# A nanobody against Mini-ribonuclease 3, swap by swap

The surface of Mini-ribonuclease 3 covered by this nanobody was made of helices and adjoining loops, with charged side chains lying among hydrophobic ones. The target came from a Clostridiales bacterium. All structures and outcomes below were computed, and none was measured in an assay.

Target sequence: MYSPLVWAYIGDAVYELRVRERLIEKSYAKPHTLHLRSIKLVNAKKQARILEGLEETLTEEEKTIARRARNTKNFHVPKGTSVAEYAKSTALEAVLGYHHINGNEKRKEEILEKIIILIEQNN

Starting nanobody: EVQLVESGGGLVQPGGSLRLSCTTSTSLSTLYFMGWYRQAPGKQRELVASINSDGDTNYADSMKGRFTISRDNARNTVFLEMNNLTTEDTAVYYCNAVRFLELFDADDYWGQGTQVTVSS

Modelled complex:
Amino acid sequence: MYSPLVWAYIGDAVYELRVRERLIEKSYAKPHTLHLRSIKLVNAKKQARILEGLEETLTEEEKTIARRARNTKNFHVPKGTSVAEYAKSTALEAVLGYHHINGNEKRKEEILEKIIILIEQNN
Amino acid sequence: EVQLVESGGGLVQPGGSLRLSCTTSTSLSTLYFMGWYRQAPGKQRELVASINSDGDTNYADSMKGRFTISRDNARNTVFLEMNNLTTEDTAVYYCNAVRFLELFDADDYWGQGTQVTVSS
Repeated sequence: MYSPLVWAYIGDAVYELRVRERLIEKSYAKPHTLHLRSIKLVNAKKQARILEGLEETLTEEEKTIARRARNTKNFHVPKGTSVAEYAKSTALEAVLGYHHINGNEKRKEEILEKIIILIEQNN
Repeated sequence: EVQLVESGGGLVQPGGSLRLSCTTSTSLSTLYFMGWYRQAPGKQRELVASINSDGDTNYADSMKGRFTISRDNARNTVFLEMNNLTTEDTAVYYCNAVRFLELFDADDYWGQGTQVTVSS
């Protein structure tokens, strides 16, 4: 059984990959421009807001995973990000990583689609 | 609501020491995070030291070895011991606490600040 931080480690890549895929679907921008756009969507502050928007759709199992990840020890918080925002971003990544590692592809894709909808609502 | 009251600031000579206190209106065990931030004139507020509910501490790199954060749960108080102070440590020091009320519903509390001035 993996720790919540290991799930978040994987989930970081899952989230970022999906964001990058969406960006190239929408435009033919050069890689530098794509990079600048992606960092606005993959940072901890944005992820925290996304997680808040997902809360009502999460299962009880997913909420347990999110709570465990939120409560892990990790205090190297990026500049411009609050402690609470960073804790929430870790929780979102852990839920995604959990589903990815366990092969729950359908649920993973359902969550990722909702994430893209929330991102594009420009919340 | 959680109220935070800082004390212990003042004027000190370079090389000197101060101990800051932050007293909370609630049990420290209910708080997810306690931290000390500082803000020098014209600069952004920056984290100095923190302590989590498990008692684990963290320090900004420039403060390692000079500053120590600790707590006294019986008195609902978090301390910042500051040693070998320099004029660059002159700032208003703020106590911060975070509490989760629900799974993702968090409150962020700040004290009014205490002035530390390091000057010959």

Residues were numbered sequentially along each chain, without an antibody numbering scheme. Each mutant was made from the working design, the best one so far, and compared with it. All swaps were in the binder's complementarity-determining loops, CDR1, CDR2 and CDR3.

## 1. F104Y

With F104Y introduced in CDR3, the predicted affinity fell sharply. F104 had rested against target L51, E55, L58 and A66, with a backbone hydrogen bond to target K88. The mutant could not be placed reliably on the target, so its contacts were unknown. The added hydroxyl may have been too bulky or too polar for this largely hydrophobic spot. F104 stayed.

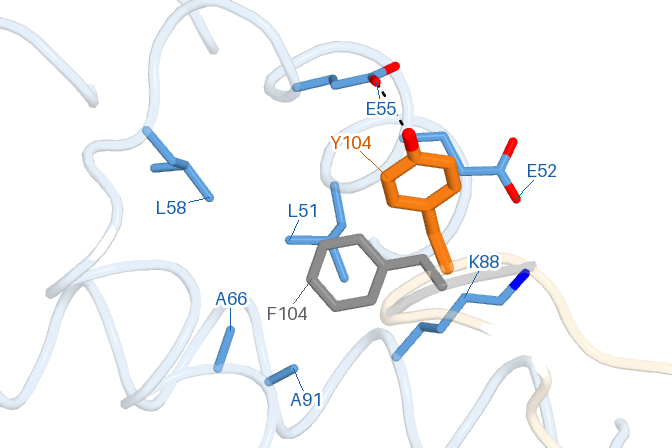
F104Y near target L51, E55, L58, A66 and K88, with the old side chain gray, the new one orange and target residues blue. Here and below, any dashes link polar atoms that lie close in one sampled model; the description keeps to bonds found in a majority of the models.

## 2. Y32D

After Y32D in CDR1, the modelled affinity was lower. Y32 had lain against target R70, V83 and A87 and hydrogen-bonded to the R70 backbone. Aspartate kept no stable contact, and the pose shifted: binder Y37 and Q44 met the target, while binder N52 left target F75 and binder F100 left target A84. A short, charged side chain probably could not cover the surface that the ring had covered. The swap was dropped.

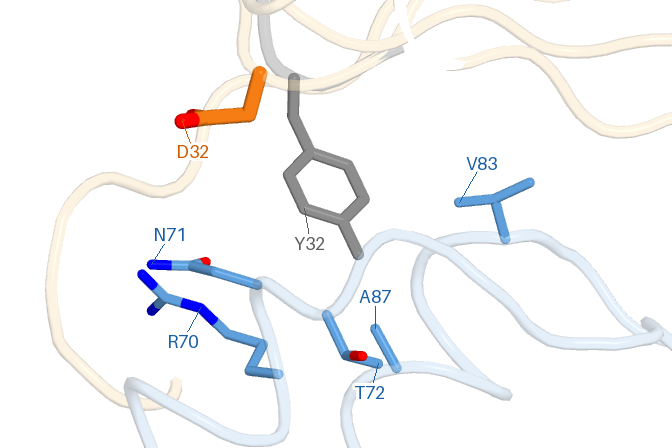
Y32D beside target R70, N71, V83 and A87.

## 3. F104A and D108E

Swapped together into the working design, F104A and D108E in CDR3 boosted predicted binding. A104 sat against target L51 and E52, giving up L58 and A66, and its backbone hydrogen-bonded to target E55 as well as K88. D108 had made no lasting contact, whereas the longer E108 hydrogen-bonded to target S82 and touched A84. Nearby, binder F100 reached target K88, binder L103 reached target L51, and binder E102 came close to the like-charged target E55.

Alanine may have let the loop settle closer, and glutamate may have supplied useful reach, but neither swap was tested alone. Both entered the working design.

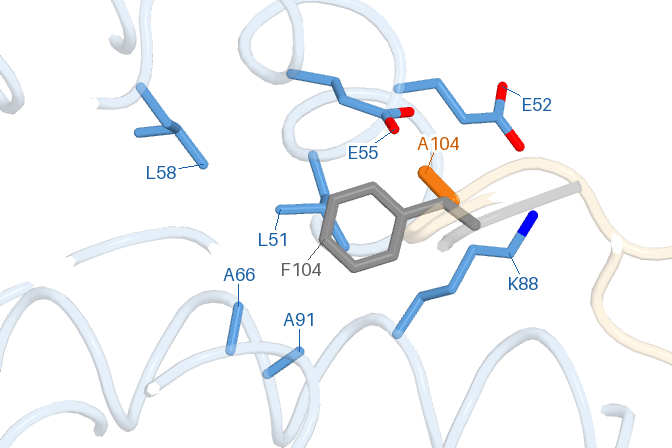
F104A among target L51, E52, E55, L58, A66 and K88.

## 4. D56G

My read on the prediction for D56G in CDR2: probably no real difference in affinity. D56 had only grazed target K73, and glycine only grazed target F75. There was apparently little to lose by removing this side chain. The working design kept D56.

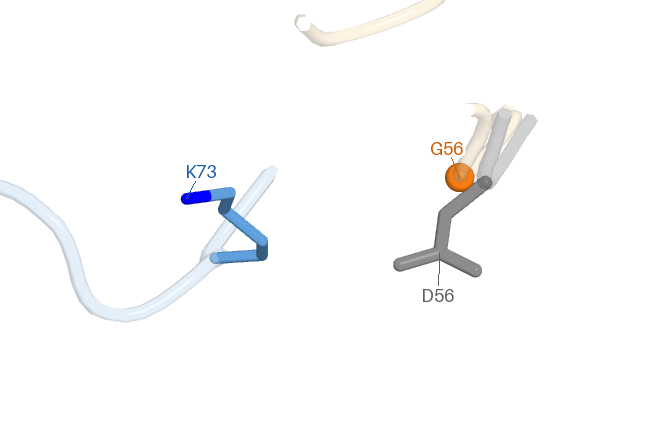
D56G next to target K73.

## 5. N58D

With N58D introduced in CDR2, the computed affinity held steady. In the working design, N58 had just brushed target F75 and H76, and aspartate brushed only F75. Such loose contact probably explained why a new charge on a similarly shaped side chain mattered little. N58 remained.

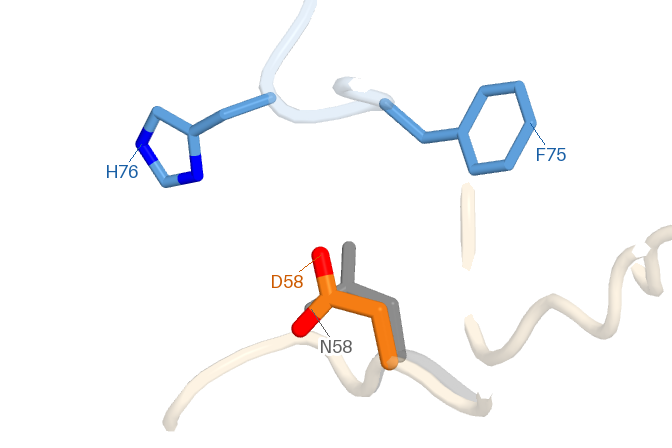
N58D alongside target F75 and H76.

## 6. Y32W

After Y32W in CDR1, the predicted affinity was higher. Tryptophan preserved the packing against target R70, V83 and A87, and exchanged the hydrogen bond to the R70 backbone for one to target N71. Binder F100 lost contact with target A87, as did binder E108 with target A84.

Taken with Y32D, this suggested that the patch suited a broad aromatic ring carrying a hydrogen-bond donor, which tryptophan offers in its indole NH. W32 was carried forward.

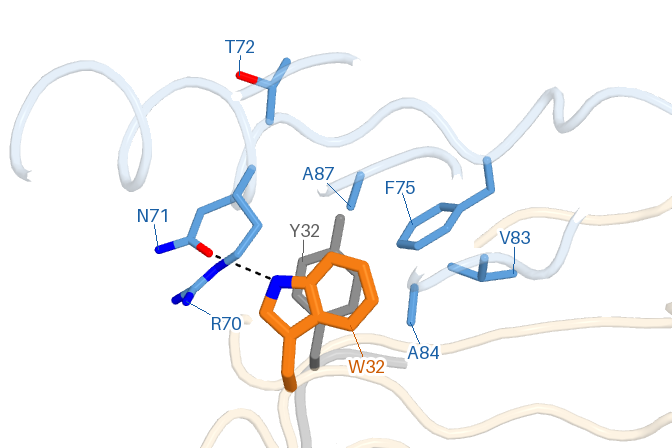
Y32W with target R70, N71, V83 and A87.

## 7. F33Y

Swapped into CDR1 of the working design, F33Y left modelled binding about the same. Either ring leaned on target V83, and the added hydroxyl found no hydrogen-bond partner on the target. F33 was retained.

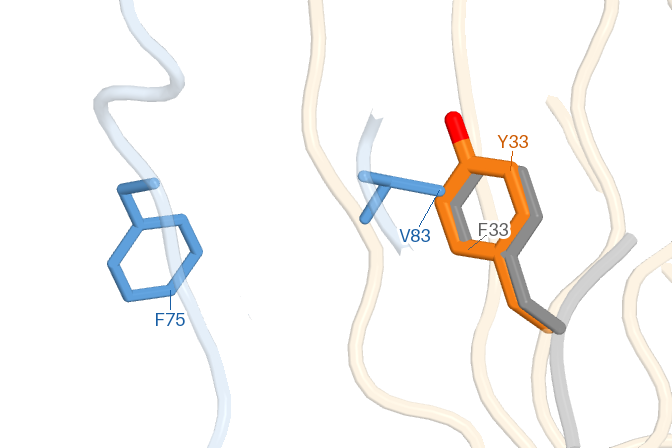
F33Y near target F75 and V83.

## 8. L103Q and D105H

My read on the prediction for L103Q with D105H, both in CDR3: probably a large loss in affinity. L103 had nestled among target L51, E55, K63, A66 and R67, with backbone hydrogen bonds to E55 and R70. Glutamine still hydrogen-bonded to those partners but packed only against K63. Binder residue 105 skimmed target E55 both before and after, and binder E102 drew near another negative charge, target E56.

Lost hydrophobic packing at 103 seemed the likeliest cause, since even charged residues offer carbon-rich stems for a leucine to lie against. A contribution from D105H could not be excluded, and both swaps were discarded.

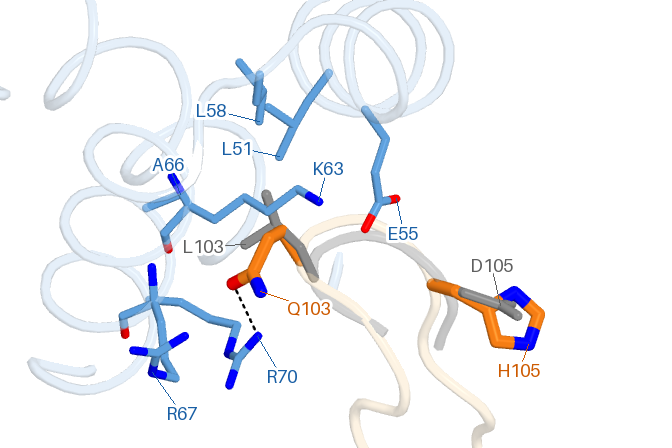
L103Q and D105H with target L51, E55, K63, A66, R67 and R70.

## 9. F33S

With F33S introduced in CDR1, the expected affinity hardly moved. Serine kept only a trace of the ring's contact with target V83, and binder F100 lost target A84. In the binder's framework, Y37 gained contact with target S82 and a hydrogen bond to the V83 backbone, while Q44 met target G80. Either these offset the losses or the ring had contributed little. The swap was not kept.

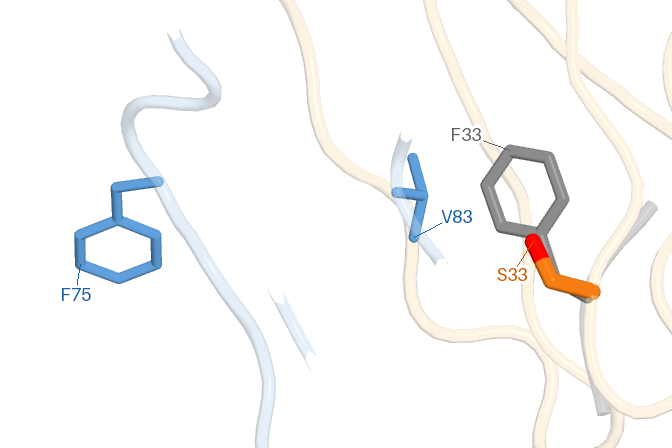
F33S beside target F75 and V83.

## 10. E102T

After E102T in CDR3, the computed affinity was higher. E102 had held its negative charge close to target E55. Threonine hydrogen-bonded to that glutamate instead and preserved the backbone hydrogen bond to target R70. Binder A104 gained packing against target E55, while binder L103 slipped off target L51.

Replacing a repelling carboxylate with a neutral hydroxyl donor was the plausible source of the gain. T102 joined the working design.

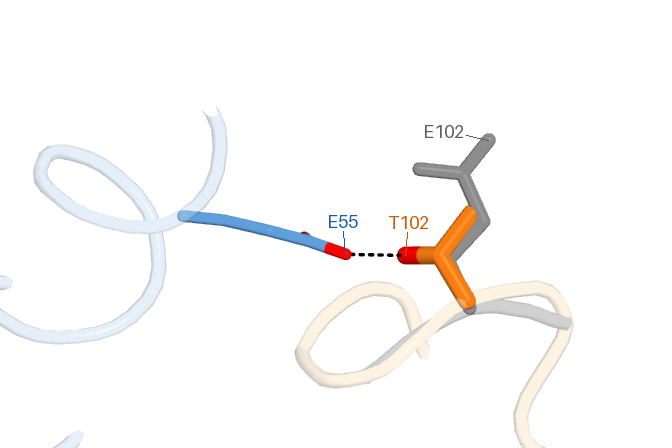
E102T next to target E55.

## 11. F33Y

Swapped into the working design that now carried T102, F33Y made no real difference to predicted binding. As before, tyrosine simply took over phenylalanine's contact with target V83. F33 stayed.

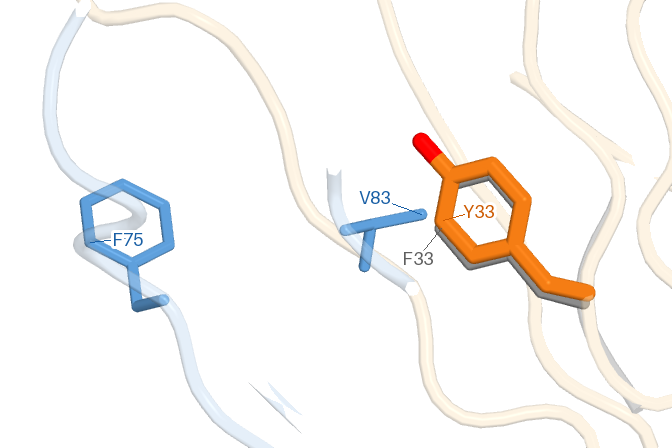
F33Y with target F75 and V83.

## 12. D56R

My read on the prediction for D56R in CDR2: probably much the same affinity. D56 by now lay against target K73, and arginine did likewise. Binder T57 lost its backbone hydrogen bond to K73, while binder L103 regained target L51. Tolerance of a charge reversal beside a lysine suggested that charge pairing counted for little here. D56 was kept.

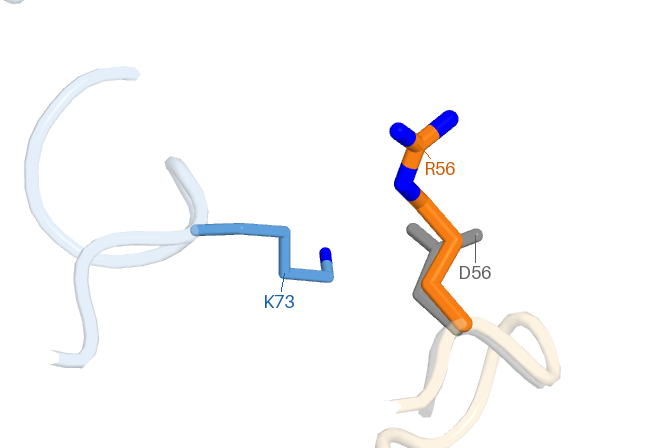
D56R alongside target K73.

## 13. F100D and A104D

With F100D and A104D introduced in CDR3, the modelled affinity fell steeply. F100 had covered target R70, A84 and K88, and A104 had fitted against target L51, E52 and E55. No trustworthy arrangement of the mutant complex emerged. Loss of the ring, a new negative charge beside the target's glutamates, or both could have been responsible. Neither swap went forward.

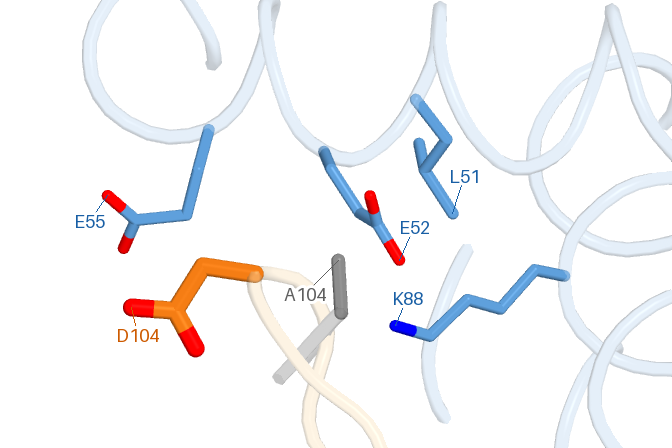
A104D among target L51, E52, E55 and K88.

## 14. D56F and L103F

After D56F in CDR2 and L103F in CDR3, the predicted affinity was lower. F56 touched target K73, as aspartate had. F103 kept leucine's packing partners and added target L51 and L58. However, binder residues 102, 103 and 104 all lost their hydrogen bonds to target E55, and binder T57 lost its bond to target K73.

The larger ring at 103 may have pried the loop out of its hydrogen-bonding position. The earlier tolerance at 56 fitted that reading, although the swaps were not separated. The working design was left unchanged.

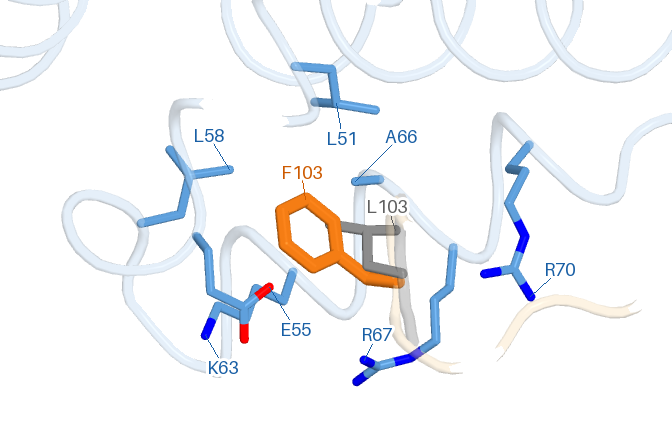
L103F among target L51, E55, L58, K63, A66, R67 and R70.

## 15. F100Q

Swapped into CDR3 of the working design, F100Q severely impaired computed binding. Glutamine still lay against target R70 and added a hydrogen bond to it, but gave up the ring's contacts with target A84 and K88. Binder A104 left target L51, and binder T57 lost its bond to target K73. New links, including a salt bridge from binder E46 to target K79 and a hydrogen bond from binder N58 to the target F75 backbone, did not compensate.

This single swap suggested that broad nonpolar coverage at 100 was worth more than an extra polar bond. F100 remained.

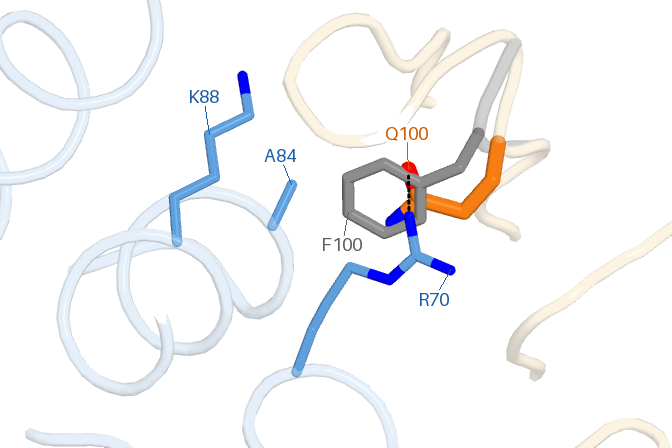
F100Q near target R70, A84 and K88.

## The final design

The best design was mutant 10, which carried Y32W, E102T, F104A and D108E. It was predicted to bind far better than the starting nanobody, and its interface was modelled with confidence.

Final sequence: EVQLVESGGGLVQPGGSLRLSCTTSTSLSTLWFMGWYRQAPGKQRELVASINSDGDTNYADSMKGRFTISRDNARNTVFLEMNNLTTEDTAVYYCNAVRFLTLADADEYWGQGTQVTVSS

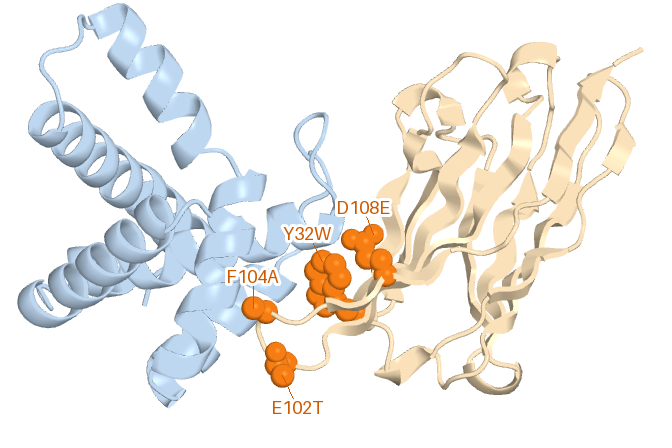
The whole final complex, with the target pale blue, the binder pale orange and the side chains that differ from the start as orange spheres.

## What this target wanted from a binder

In the predictions, CDR3 and position 32 of CDR1 carried the interface. They favored aromatic rings at binder positions 32 and 100: tryptophan over target V83 and A87 with a hydrogen bond to N71, and phenylalanine across target R70, A84 and K88.

Around target E55, they favored a neutral hydrogen-bond donor at binder 102, leucine at 103 and a small alanine at 104, all bonded to that glutamate through side chain or backbone. The leucine also packed against target K63, A66 and R67. The alanine was supported only together with binder E108, which reached target S82. Binder positions 33, 56 and 58 tolerated every swap tried there alone, without gain.

The predictions argued against aspartate at binder 32, glutamine at 100, a negative charge at 102 and tyrosine at 104. Less directly, paired swaps counted against a polar or bulkier residue at 103 and aspartate at 100 or 104. Overall, they favored keeping the hydrophobic patches covered while offering target E55 uncharged hydrogen-bond partners.